A nanobody against a Bacteroidota phage protein: sequence changes and their predicted effects

The target is a phage protein from a Bacteroidota bacterium; the sequence may be one domain of it: MKQITIEKLKPGDQIFAFDWSLQKWIKCKVNQIEKYVITLENIEGNLKGFVFYEMPETLTNPDYYKQAG
The binder is a nanobody, numbered sequentially along the chain, with this starting sequence: QVQLVESGGGLVQAGGSLKVSCAASGRGFSLYFFAWFRQAPGKEREFVSGIDFRGDTHYADSVKGRFTISRDNTKNTVSLQMDSLKPEDTAVYYCAASLLRSLREYREGFFEYWGQGTQVTVSS

The two are predicted to dock like this:
């Protein structure tokens, strides 16, 4: 199973986020974990270095996010 | 970061139509959740419509069926087509953007980037 488990997630972890514009899974790094928001950073592709945020409940949706390996 | 500039506001008669547009500059346009908020004099800023990174649209109940939000990832613009306008639609309309990709609540506190606003006035 590739679904993310929030309780096991820690800063520095690498995950995949689906980029709907590119129709590709893009590798990101977890920068920070807060109660209501998780900070992510693209680590590959055209938007490498771009920071974005996600709610924990959405991070567990395998249509949008998945564990690396 | 993104900078947002609204345009297209004006005076229109009730029952008429108007399109407001939001030009976005900066990296990452395709990753933002864009929204329109509006604020009438003496009232709180309220959510009107939003469009997420997938292009899925969301509307306040008061504008459903009359307003249409769209985004153009090629031109980096977000538009709000407003049809069947009513005097109660009179407000300053603000474009807003969030890097929080999957919103379930459309509160202004979730939006980090804001335009200056454009006035829409609907006369009876």
């Amino acid at each position: 199973m590739k679904q993310i488990t929030i309780e096991k997630l820690k800063p520095g972890d690498q995950i995949f986020a689906f980029d709907w514009s590119l129709q590709k899974w893009i590798k990101c790094k977890v920068n920070q974990i807060e109660k209501y928001v998780i900070t992510l950073e693209n680590i590959e592709g055209n938007l490498k270095g771009f920071v974005f945020y996600e709610m924990p409940e959405t991070l567990t949706n395998p249509d949008y996010y998945k564990q690396a390996g | 970061q993104v900078q947002l500039v609204e345009s297209g506001g004006g005076l229109v008669q009730a029952g008429g139509s108007l399109k407001v547009s939001c030009a976005a500059s900066g990296r990452g346009f395709s990753l933002y959740f864009f929204a329109w908020f509006r604020q009438a004099p003496g009232k709180e800023r309220e959510f009107v419509s939003g469009i997420d990174f997938r292009g899925d649209t969301h509307y306040a109940d008061s504008v459903k069926g009359r307003f249409t939000i769209s985004r153009d990832n090629t031109k980096n613009t977000v538009s709000l087509q407003m049809d069947s306008l009513k005097p109660e639609d009179t407000a300053v309309y603000y474009c807003a953007a969030s890097l929080l990709r999957s919103l379930r609540e459309y509160r202004e506190g979730f939006f980090e980037y804001w335009g200056q606003g454009t006035q829409v006035t609907v006369s009876s």
Every structure and every effect on binding described here is computed by models, and none has been tested in the laboratory.

1. Trial 1 replaces Ser102, in the binder's CDR3. Would you be so kind as to tell me whether the S102N variant binds the target more tightly or more loosely than the running best, here the starting design?

Prediction: Neither; it is expected to bind about as well, and the starting design stays the running best. Ser102 hydrogen-bonds to the target's Glu54 and packs against its Thr58. Asn102 keeps the Thr58 contact but loses the hydrogen bond. Elsewhere, the binder's Phe53 gains contact with target Tyr64, while its Arg104 loses a salt bridge with target Glu57. These gains and losses may roughly cancel, since one small polar side chain has simply taken the place of another.

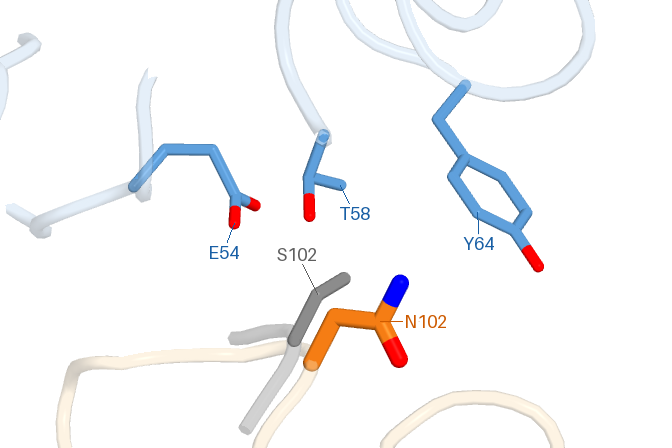
Close-up of S102N with the old side chain in gray, the new one in orange and target residues Glu54, Thr58 and Tyr64 in blue. Each close-up shows one of several predicted models, with close polar atoms joined by dashes; the discussion ignores those that don't recur across predictions.

2. Trial 2 turns to the neighbouring CDR3 residue, Leu100. Categorise L100H: affinity-enhancing, affinity-reducing or affinity-neutral.

Prediction: Affinity-enhancing, and by a large margin, so L100H is carried forward as the running best. Leu100 packs on the target's Tyr53, Glu54 and Met55, whereas His100 keeps only Tyr53. The binder's Arg104 now reaches Met55, but Leu99 loses target Phe52 and Ser102 no longer packs on Thr58. The contact list does not account for so large a gain. One possible factor is that a polar, aromatic histidine suits a spot between a tyrosine and a glutamate better than a purely greasy leucine.

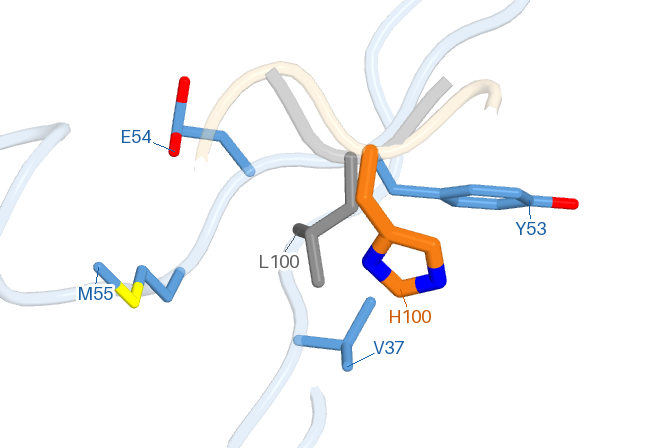
Close-up of L100H, with target residues Val37, Tyr53, Glu54 and Met55 drawn.

3. Trial 3 moves to CDR1, where the binder's Tyr32 lies against the target's Phe50. If Y32I were the only difference from the running best, would binding remain the same?

Prediction: No, it would decrease, and the running best is unchanged. Tyr32 packs on target Phe50, and Ile32 still does, so the list of contacts does not explain the loss. The likely difference is in the quality of the contact: isoleucine is greasy enough for a phenylalanine neighbour, but it has neither the aromatic ring nor the hydroxyl of tyrosine.

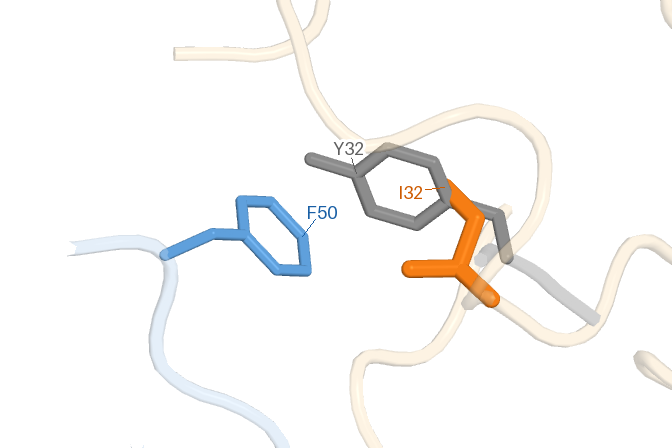
Close-up of Y32I, with target residue Phe50 drawn.

4. Trial 4 returns to Ser102 in CDR3, which in the running best hydrogen-bonds to both Glu54 and Thr58 of the target. Explain whether the S102F variant gains or loses affinity for the target compared with the running best.

Prediction: It loses affinity, and the replacement is not kept. Phe102 packs on the target's Thr58 and Tyr64, but both of serine's hydrogen bonds disappear. The new aromatic contact apparently does not repay what is given up, and the sheer size of phenylalanine may also count against it here.

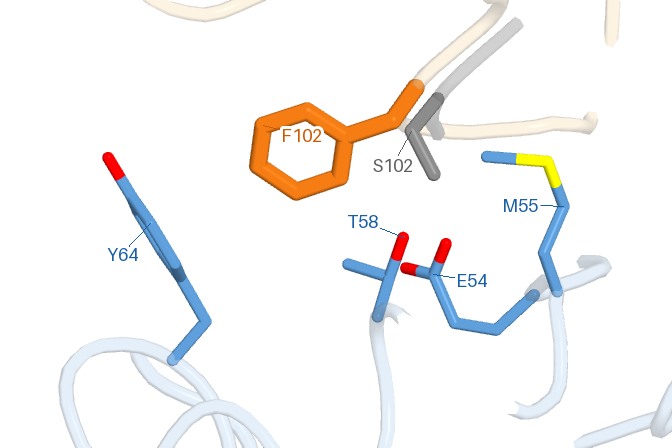
Close-up of S102F, with target residues Glu54, Met55, Thr58 and Tyr64 drawn.

5. Trial 5 replaces Leu31 in CDR1, which packs on the target's Leu47 and Phe50. True or false: compared with the running best, L31Y changes binding to the target very little.

Prediction: False; binding improves, and L31Y joins L100H in the running best. Tyr31 keeps the contacts with Leu47 and Phe50, and adds packing on Asp19, Asn42 and Phe52 of the target along with hydrogen bonds to Asp19 and Asn42. This patch mixes greasy and polar residues, and tyrosine, being both aromatic and able to hydrogen-bond, probably serves both kinds at once.

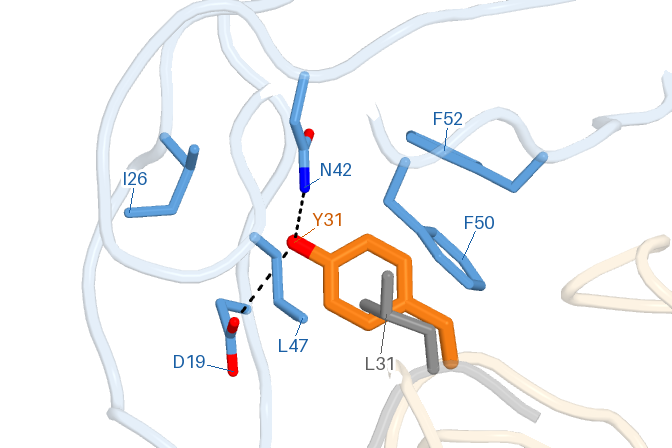
Close-up of L31Y, with target residues Asp19, Ile26, Asn42, Leu47, Phe50 and Phe52 drawn.

6. Trial 6 replaces Arg27, at the start of CDR1. Would you be so kind as to tell me whether the R27Y variant binds the target more tightly or more loosely than the running best does?

Prediction: More loosely, unfortunately, so Arg27 stays. The arginine side chain hydrogen-bonds to the target's backbone at Asn46 and Lys48 and packs on Leu47. Tyr27 retains only the Leu47 contact. Losing the backbone hydrogen bonds is the probable cause, and tyrosine's aromatic ring does not appear to make up for them.

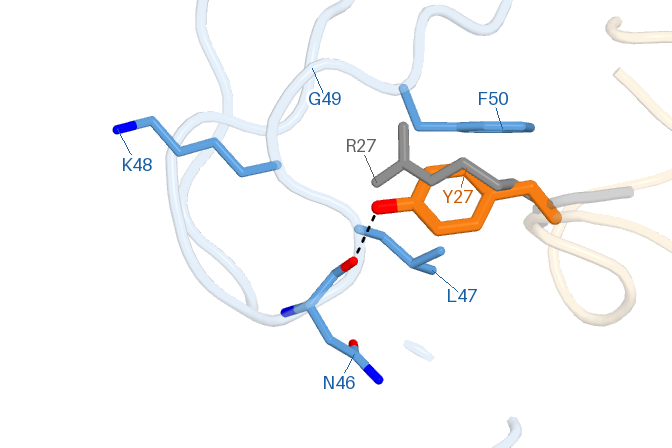
Close-up of R27Y, with target residues Asn46, Leu47, Lys48, Gly49 and Phe50 drawn.

7. Trial 7 places another side chain at position 102 in CDR3, where serine still hydrogen-bonds to the target's Glu54 and Thr58. Categorise S102I: affinity-enhancing, affinity-reducing or affinity-neutral.

Prediction: Affinity-enhancing, so S102I is carried forward alongside L100H and L31Y. Ile102 gives up both hydrogen bonds and packs on target Tyr64 instead. The binder's Phe53 gains contact with target Trp20, but His100 loses Val37 and Arg101 loses a backbone-to-backbone hydrogen bond with Tyr53. The serine hydrogen bonds therefore seem dispensable in the model. A mid-sized greasy side chain may suit this spot better than small polar serine or bulky phenylalanine, though the contacts alone do not settle it.

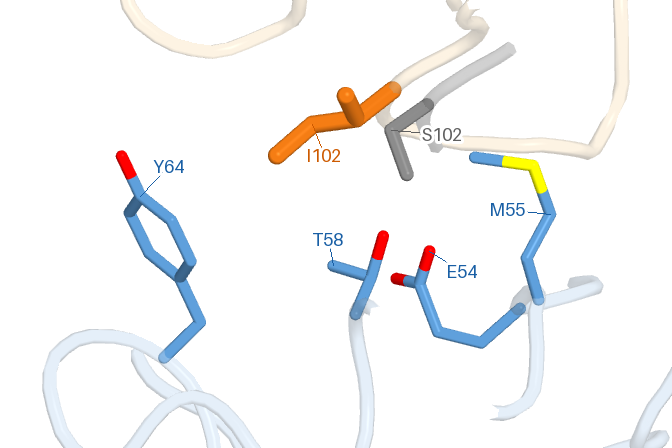
Close-up of S102I, with target residues Glu54, Met55, Thr58 and Tyr64 drawn.

8. Trial 8 replaces Gly109, towards the end of CDR3. If G109S were the only difference from the running best, would binding remain the same?

Prediction: Yes, it would remain about the same, and the running best is unchanged. Neither Gly109 nor Ser109 makes a steady contact with the target. Serine is a small addition, and at a position facing no target residue it has little obvious means of helping or harming the interface.

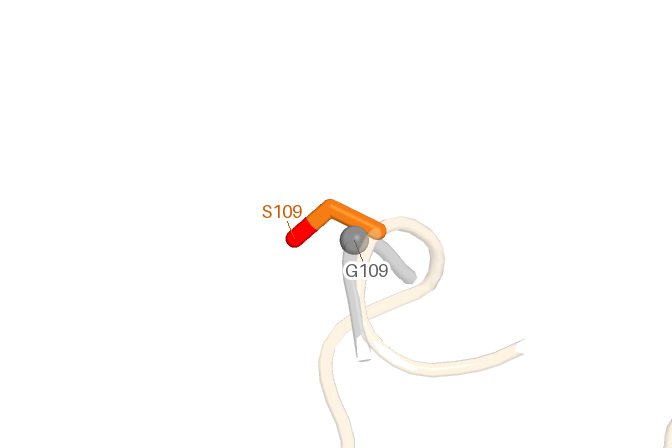
Close-up of G109S, where no target residue is close enough to be drawn.

9. Trial 9 tries a greasy side chain at position 27 in CDR1, in place of the arginine that hydrogen-bonds to the target's backbone. Explain whether the R27L variant gains or loses affinity for the target compared with the running best.

Prediction: It loses affinity, and Arg27 is retained. Leu27 makes only faint contact with the target's Leu47 and Phe50, and the hydrogen bonds to the backbone of Asn46 and Lys48 are gone. As with tyrosine at this position, the likely cost is the loss of those polar links, which leucine has no means of forming.

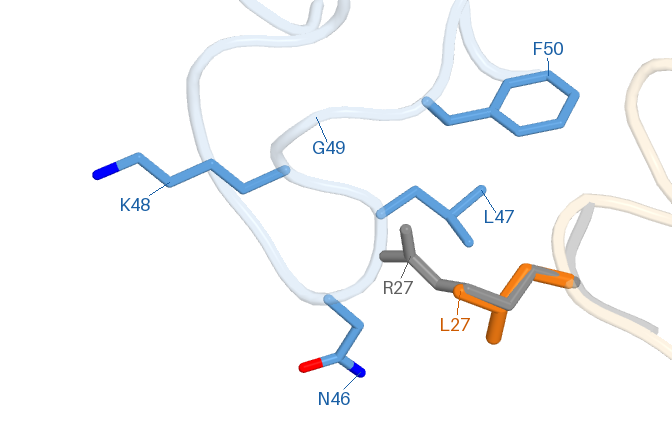
Close-up of R27L, with target residues Asn46, Leu47, Lys48, Gly49 and Phe50 drawn.

10. Trial 10 replaces Leu99 in CDR3, which packs on the target's Tyr53 and shares a backbone-to-backbone hydrogen bond with it. True or false: compared with the running best, L99Y changes binding to the target very little.

Prediction: False; binding deteriorates badly, and Leu99 stays. Tyr99 still packs on target Tyr53, but the backbone hydrogen bond is lost. The larger, more polar side chain is probably a poor fit where leucine sits, disturbing how this stretch of the loop lies along the target.

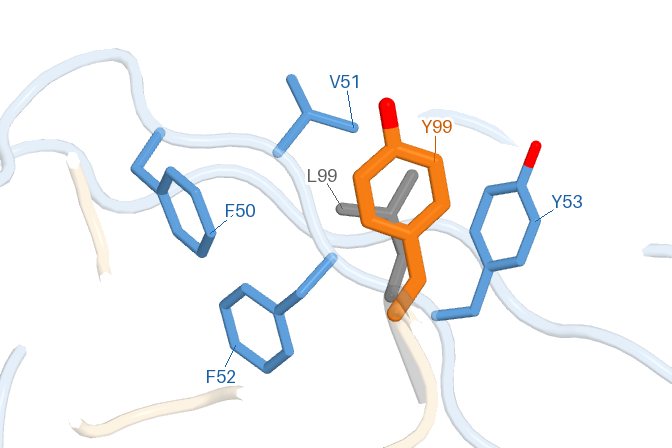
Close-up of L99Y, with target residues Phe50, Val51, Phe52 and Tyr53 drawn.

11. Trial 11 replaces the tyrosine now at position 31 in CDR1. Would you be so kind as to tell me whether the Y31R variant binds the target more tightly or more loosely than the running best does?

Prediction: Far more loosely, unfortunately, so Tyr31 remains. Tyr31 hydrogen-bonds to the target's Asp19 and Asn42 and packs on both, as well as on Leu47, Phe50 and Phe52. With Arg31 the model cannot place the binder reliably, so no contacts can be listed. A positive charge might be expected to welcome Asp19, but it probably sits badly among so many greasy neighbours.

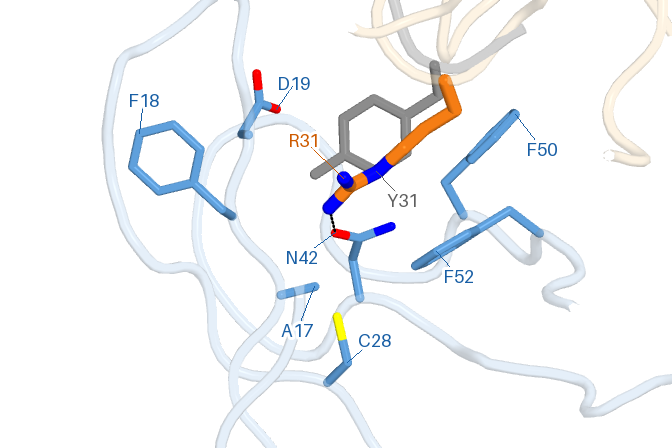
Close-up of Y31R, with target residues Ala17, Phe18, Asp19, Cys28, Asn42, Phe50 and Phe52 drawn.

12. Trial 12 puts a different aromatic residue at position 99 in CDR3, where leucine meets the target's Tyr53. Categorise L99F: affinity-enhancing, affinity-reducing or affinity-neutral.

Prediction: Affinity-reducing, and strongly so; the running best keeps Leu99. The modelled position of the L99F binder is too uncertain to say which contacts survive. Phenylalanine is as greasy as this site could ask for, so its larger, flat ring is the more likely problem.

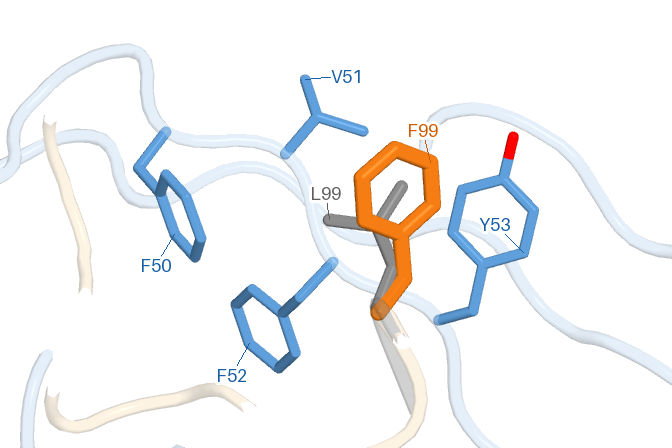
Close-up of L99F, with target residues Phe50, Val51, Phe52 and Tyr53 drawn.

13. Trial 13 replaces Arg101 in CDR3, exchanging a positive side chain for a negative one. If R101E were the only difference from the running best, would binding remain the same?

Prediction: No, it would decrease sharply, and Arg101 stays. Its side chain hydrogen-bonds to the target's backbone at Phe18 and to Tyr65, and packs on Phe52. The model finds no dependable arrangement for the glutamate variant. Reversing the charge, on a shorter side chain, probably forfeits these interactions.

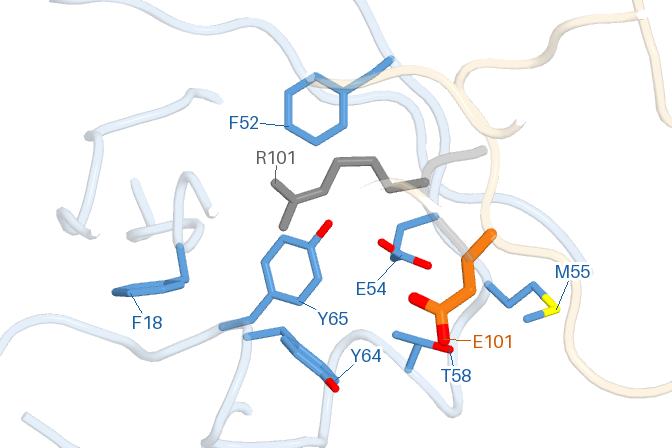
Close-up of R101E, the variant laid onto the earlier design's pose, with target residues Phe18, Phe52, Glu54, Met55, Thr58, Tyr64 and Tyr65 drawn.

14. Trial 14 replaces Ser30 in CDR1, which lies at the margin of the interface near the target's Ser21 and Leu47. Explain whether the S30L variant gains or loses affinity for the target compared with the running best.

Prediction: It loses a great deal of affinity, and Ser30 is kept. Serine touches Ser21 and Leu47 only lightly, so there is little direct contact to lose. With Leu30, however, the predicted placement of the binder becomes unreliable. The contacts do not explain why; the added greasy bulk may disturb the neighbouring CDR1 residues.

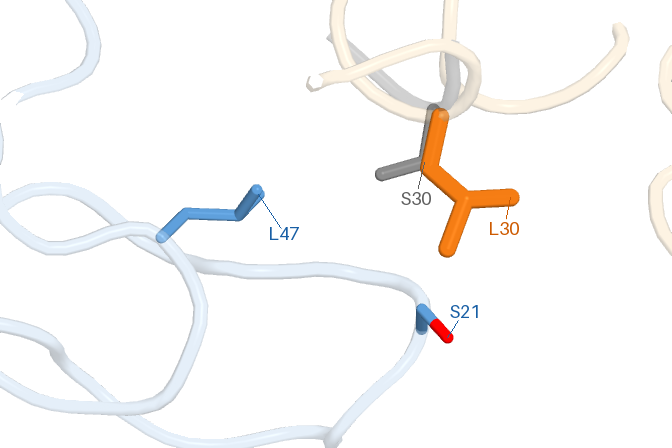
Close-up of S30L, with target residues Ser21 and Leu47 drawn.

15. Trial 15 tries a smaller, more polar side chain at position 99 in CDR3. True or false: compared with the running best, L99T changes binding to the target very little.

Prediction: False; binding deteriorates severely, and Leu99 stays once more. Thr99 retains both the packing on target Tyr53 and the backbone-to-backbone hydrogen bond with it, so the listed contacts cannot explain the drop. Threonine offers less greasy surface than leucine, which may be what is missed.

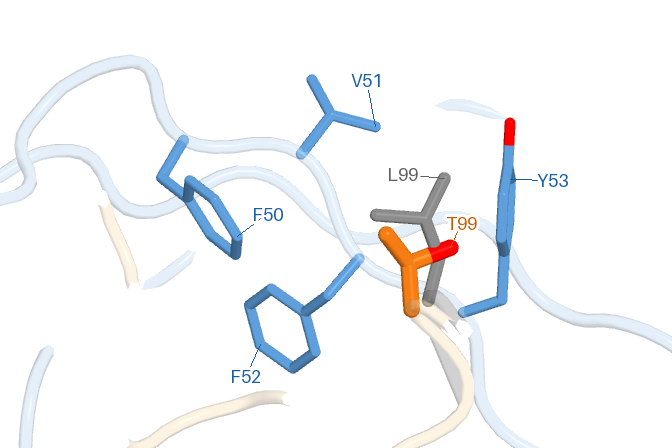
Close-up of L99T, with target residues Phe50, Val51, Phe52 and Tyr53 drawn.

16. Trial 16 replaces Phe53 in CDR2, which packs on the target's Trp20 and Tyr64. Would you be so kind as to tell me whether the F53T variant binds the target more tightly or more loosely than the running best does?

Prediction: More tightly than the running best, so F53T is carried forward with L100H, L31Y and S102I. Thr53 keeps Trp20 but gives up Tyr64. Meanwhile the binder's Arg101 gains packing on Trp20, and its Arg104 gains a hydrogen bond to the target's Thr58. A smaller side chain may leave room for the arginine to share the tryptophan.

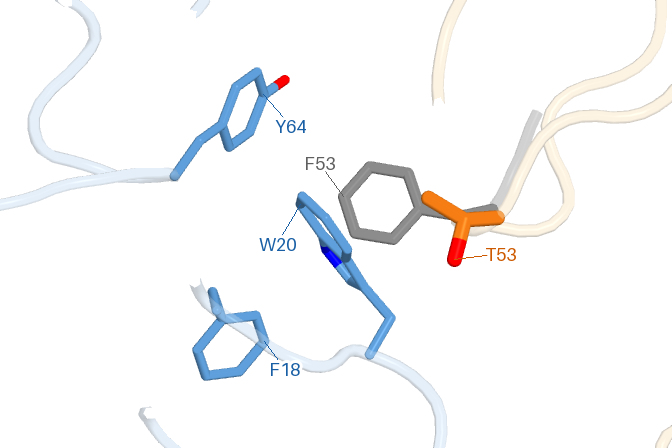
Close-up of F53T, with target residues Phe18, Trp20 and Tyr64 drawn.

17. Trial 17 replaces Tyr31 in CDR1 with a small polar residue. Categorise Y31N: affinity-enhancing, affinity-reducing or affinity-neutral.

Prediction: Affinity-reducing, so Tyr31 stays. Asn31 packs only on the target's Phe50, losing the hydrogen bonds to Asp19 and Asn42 and the packing on Asp19, Asn42, Leu47 and Phe52. Asparagine is polar but small and has no ring, so it probably cannot cover this mixed patch as tyrosine does.

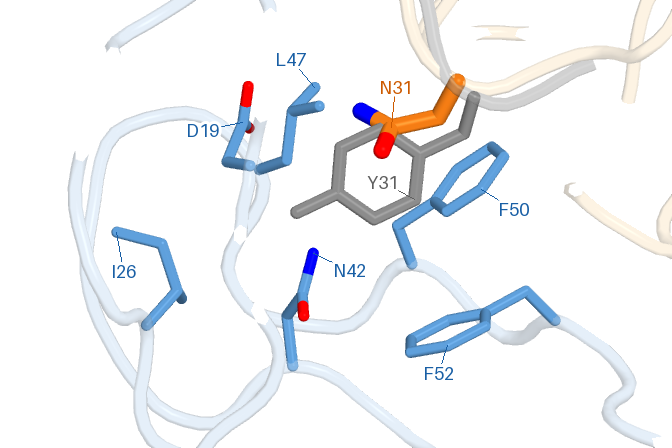
Close-up of Y31N, with target residues Asp19, Ile26, Asn42, Leu47, Phe50 and Phe52 drawn.

The overall best is the running best after trial 16, which carries L31Y/F53T/L100H/S102I and is predicted to bind far more tightly than the starting design: QVQLVESGGGLVQAGGSLKVSCAASGRGFSYYFFAWFRQAPGKEREFVSGIDTRGDTHYADSVKGRFTISRDNTKNTVSLQMDSLKPEDTAVYYCAASLHRILREYREGFFEYWGQGTQVTVSS

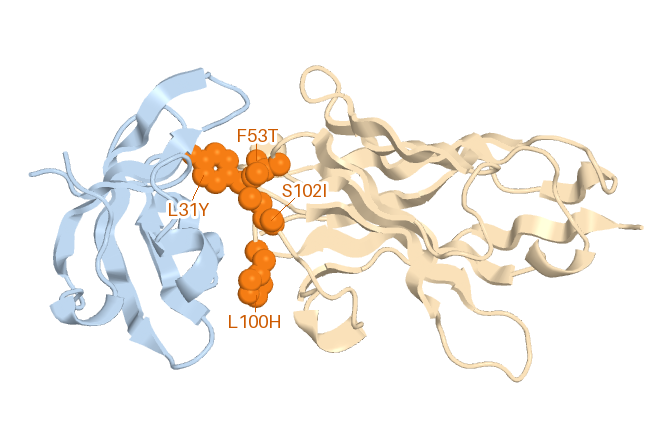
The whole final complex, with the target in pale blue, the binder in pale orange and the side chains that differ from the start shown as orange spheres.

What does this target want from a binder?

The predictions favor a CDR1 that combines aromatic and polar character. Position 31 should be tyrosine, which both packs and hydrogen-bonds; leucine, asparagine and arginine all fare worse there. Position 27 should keep arginine for its hydrogen bonds to the target's backbone, since neither tyrosine nor leucine replaces them. Tyrosine is also preferred to isoleucine at position 32, against target Phe50, and a bulky leucine at position 30 is best avoided.

In CDR3, position 99 is the least forgiving of those tried more than once: leucine is favored, and tyrosine, phenylalanine and threonine are all predicted to be severely harmful. Position 101 should stay positively charged rather than become negative. Histidine is strongly preferred to leucine at position 100, though the contacts do not show why. At position 102, isoleucine does better than serine and phenylalanine worse, while asparagine merely matched serine in the starting design; a mid-sized greasy side chain looks suitable. Position 109 tolerates serine but offers no contact to build on.

In CDR2, threonine at position 53 is favored over phenylalanine, a reminder that a larger aromatic contact is not always the better one. Arg54 and Arg104 were never replaced. In the final model Arg54 meets target Trp20 and Tyr64, while Arg104 forms a salt bridge with Glu57, so keeping both is sensible, though their importance remains untested even by prediction.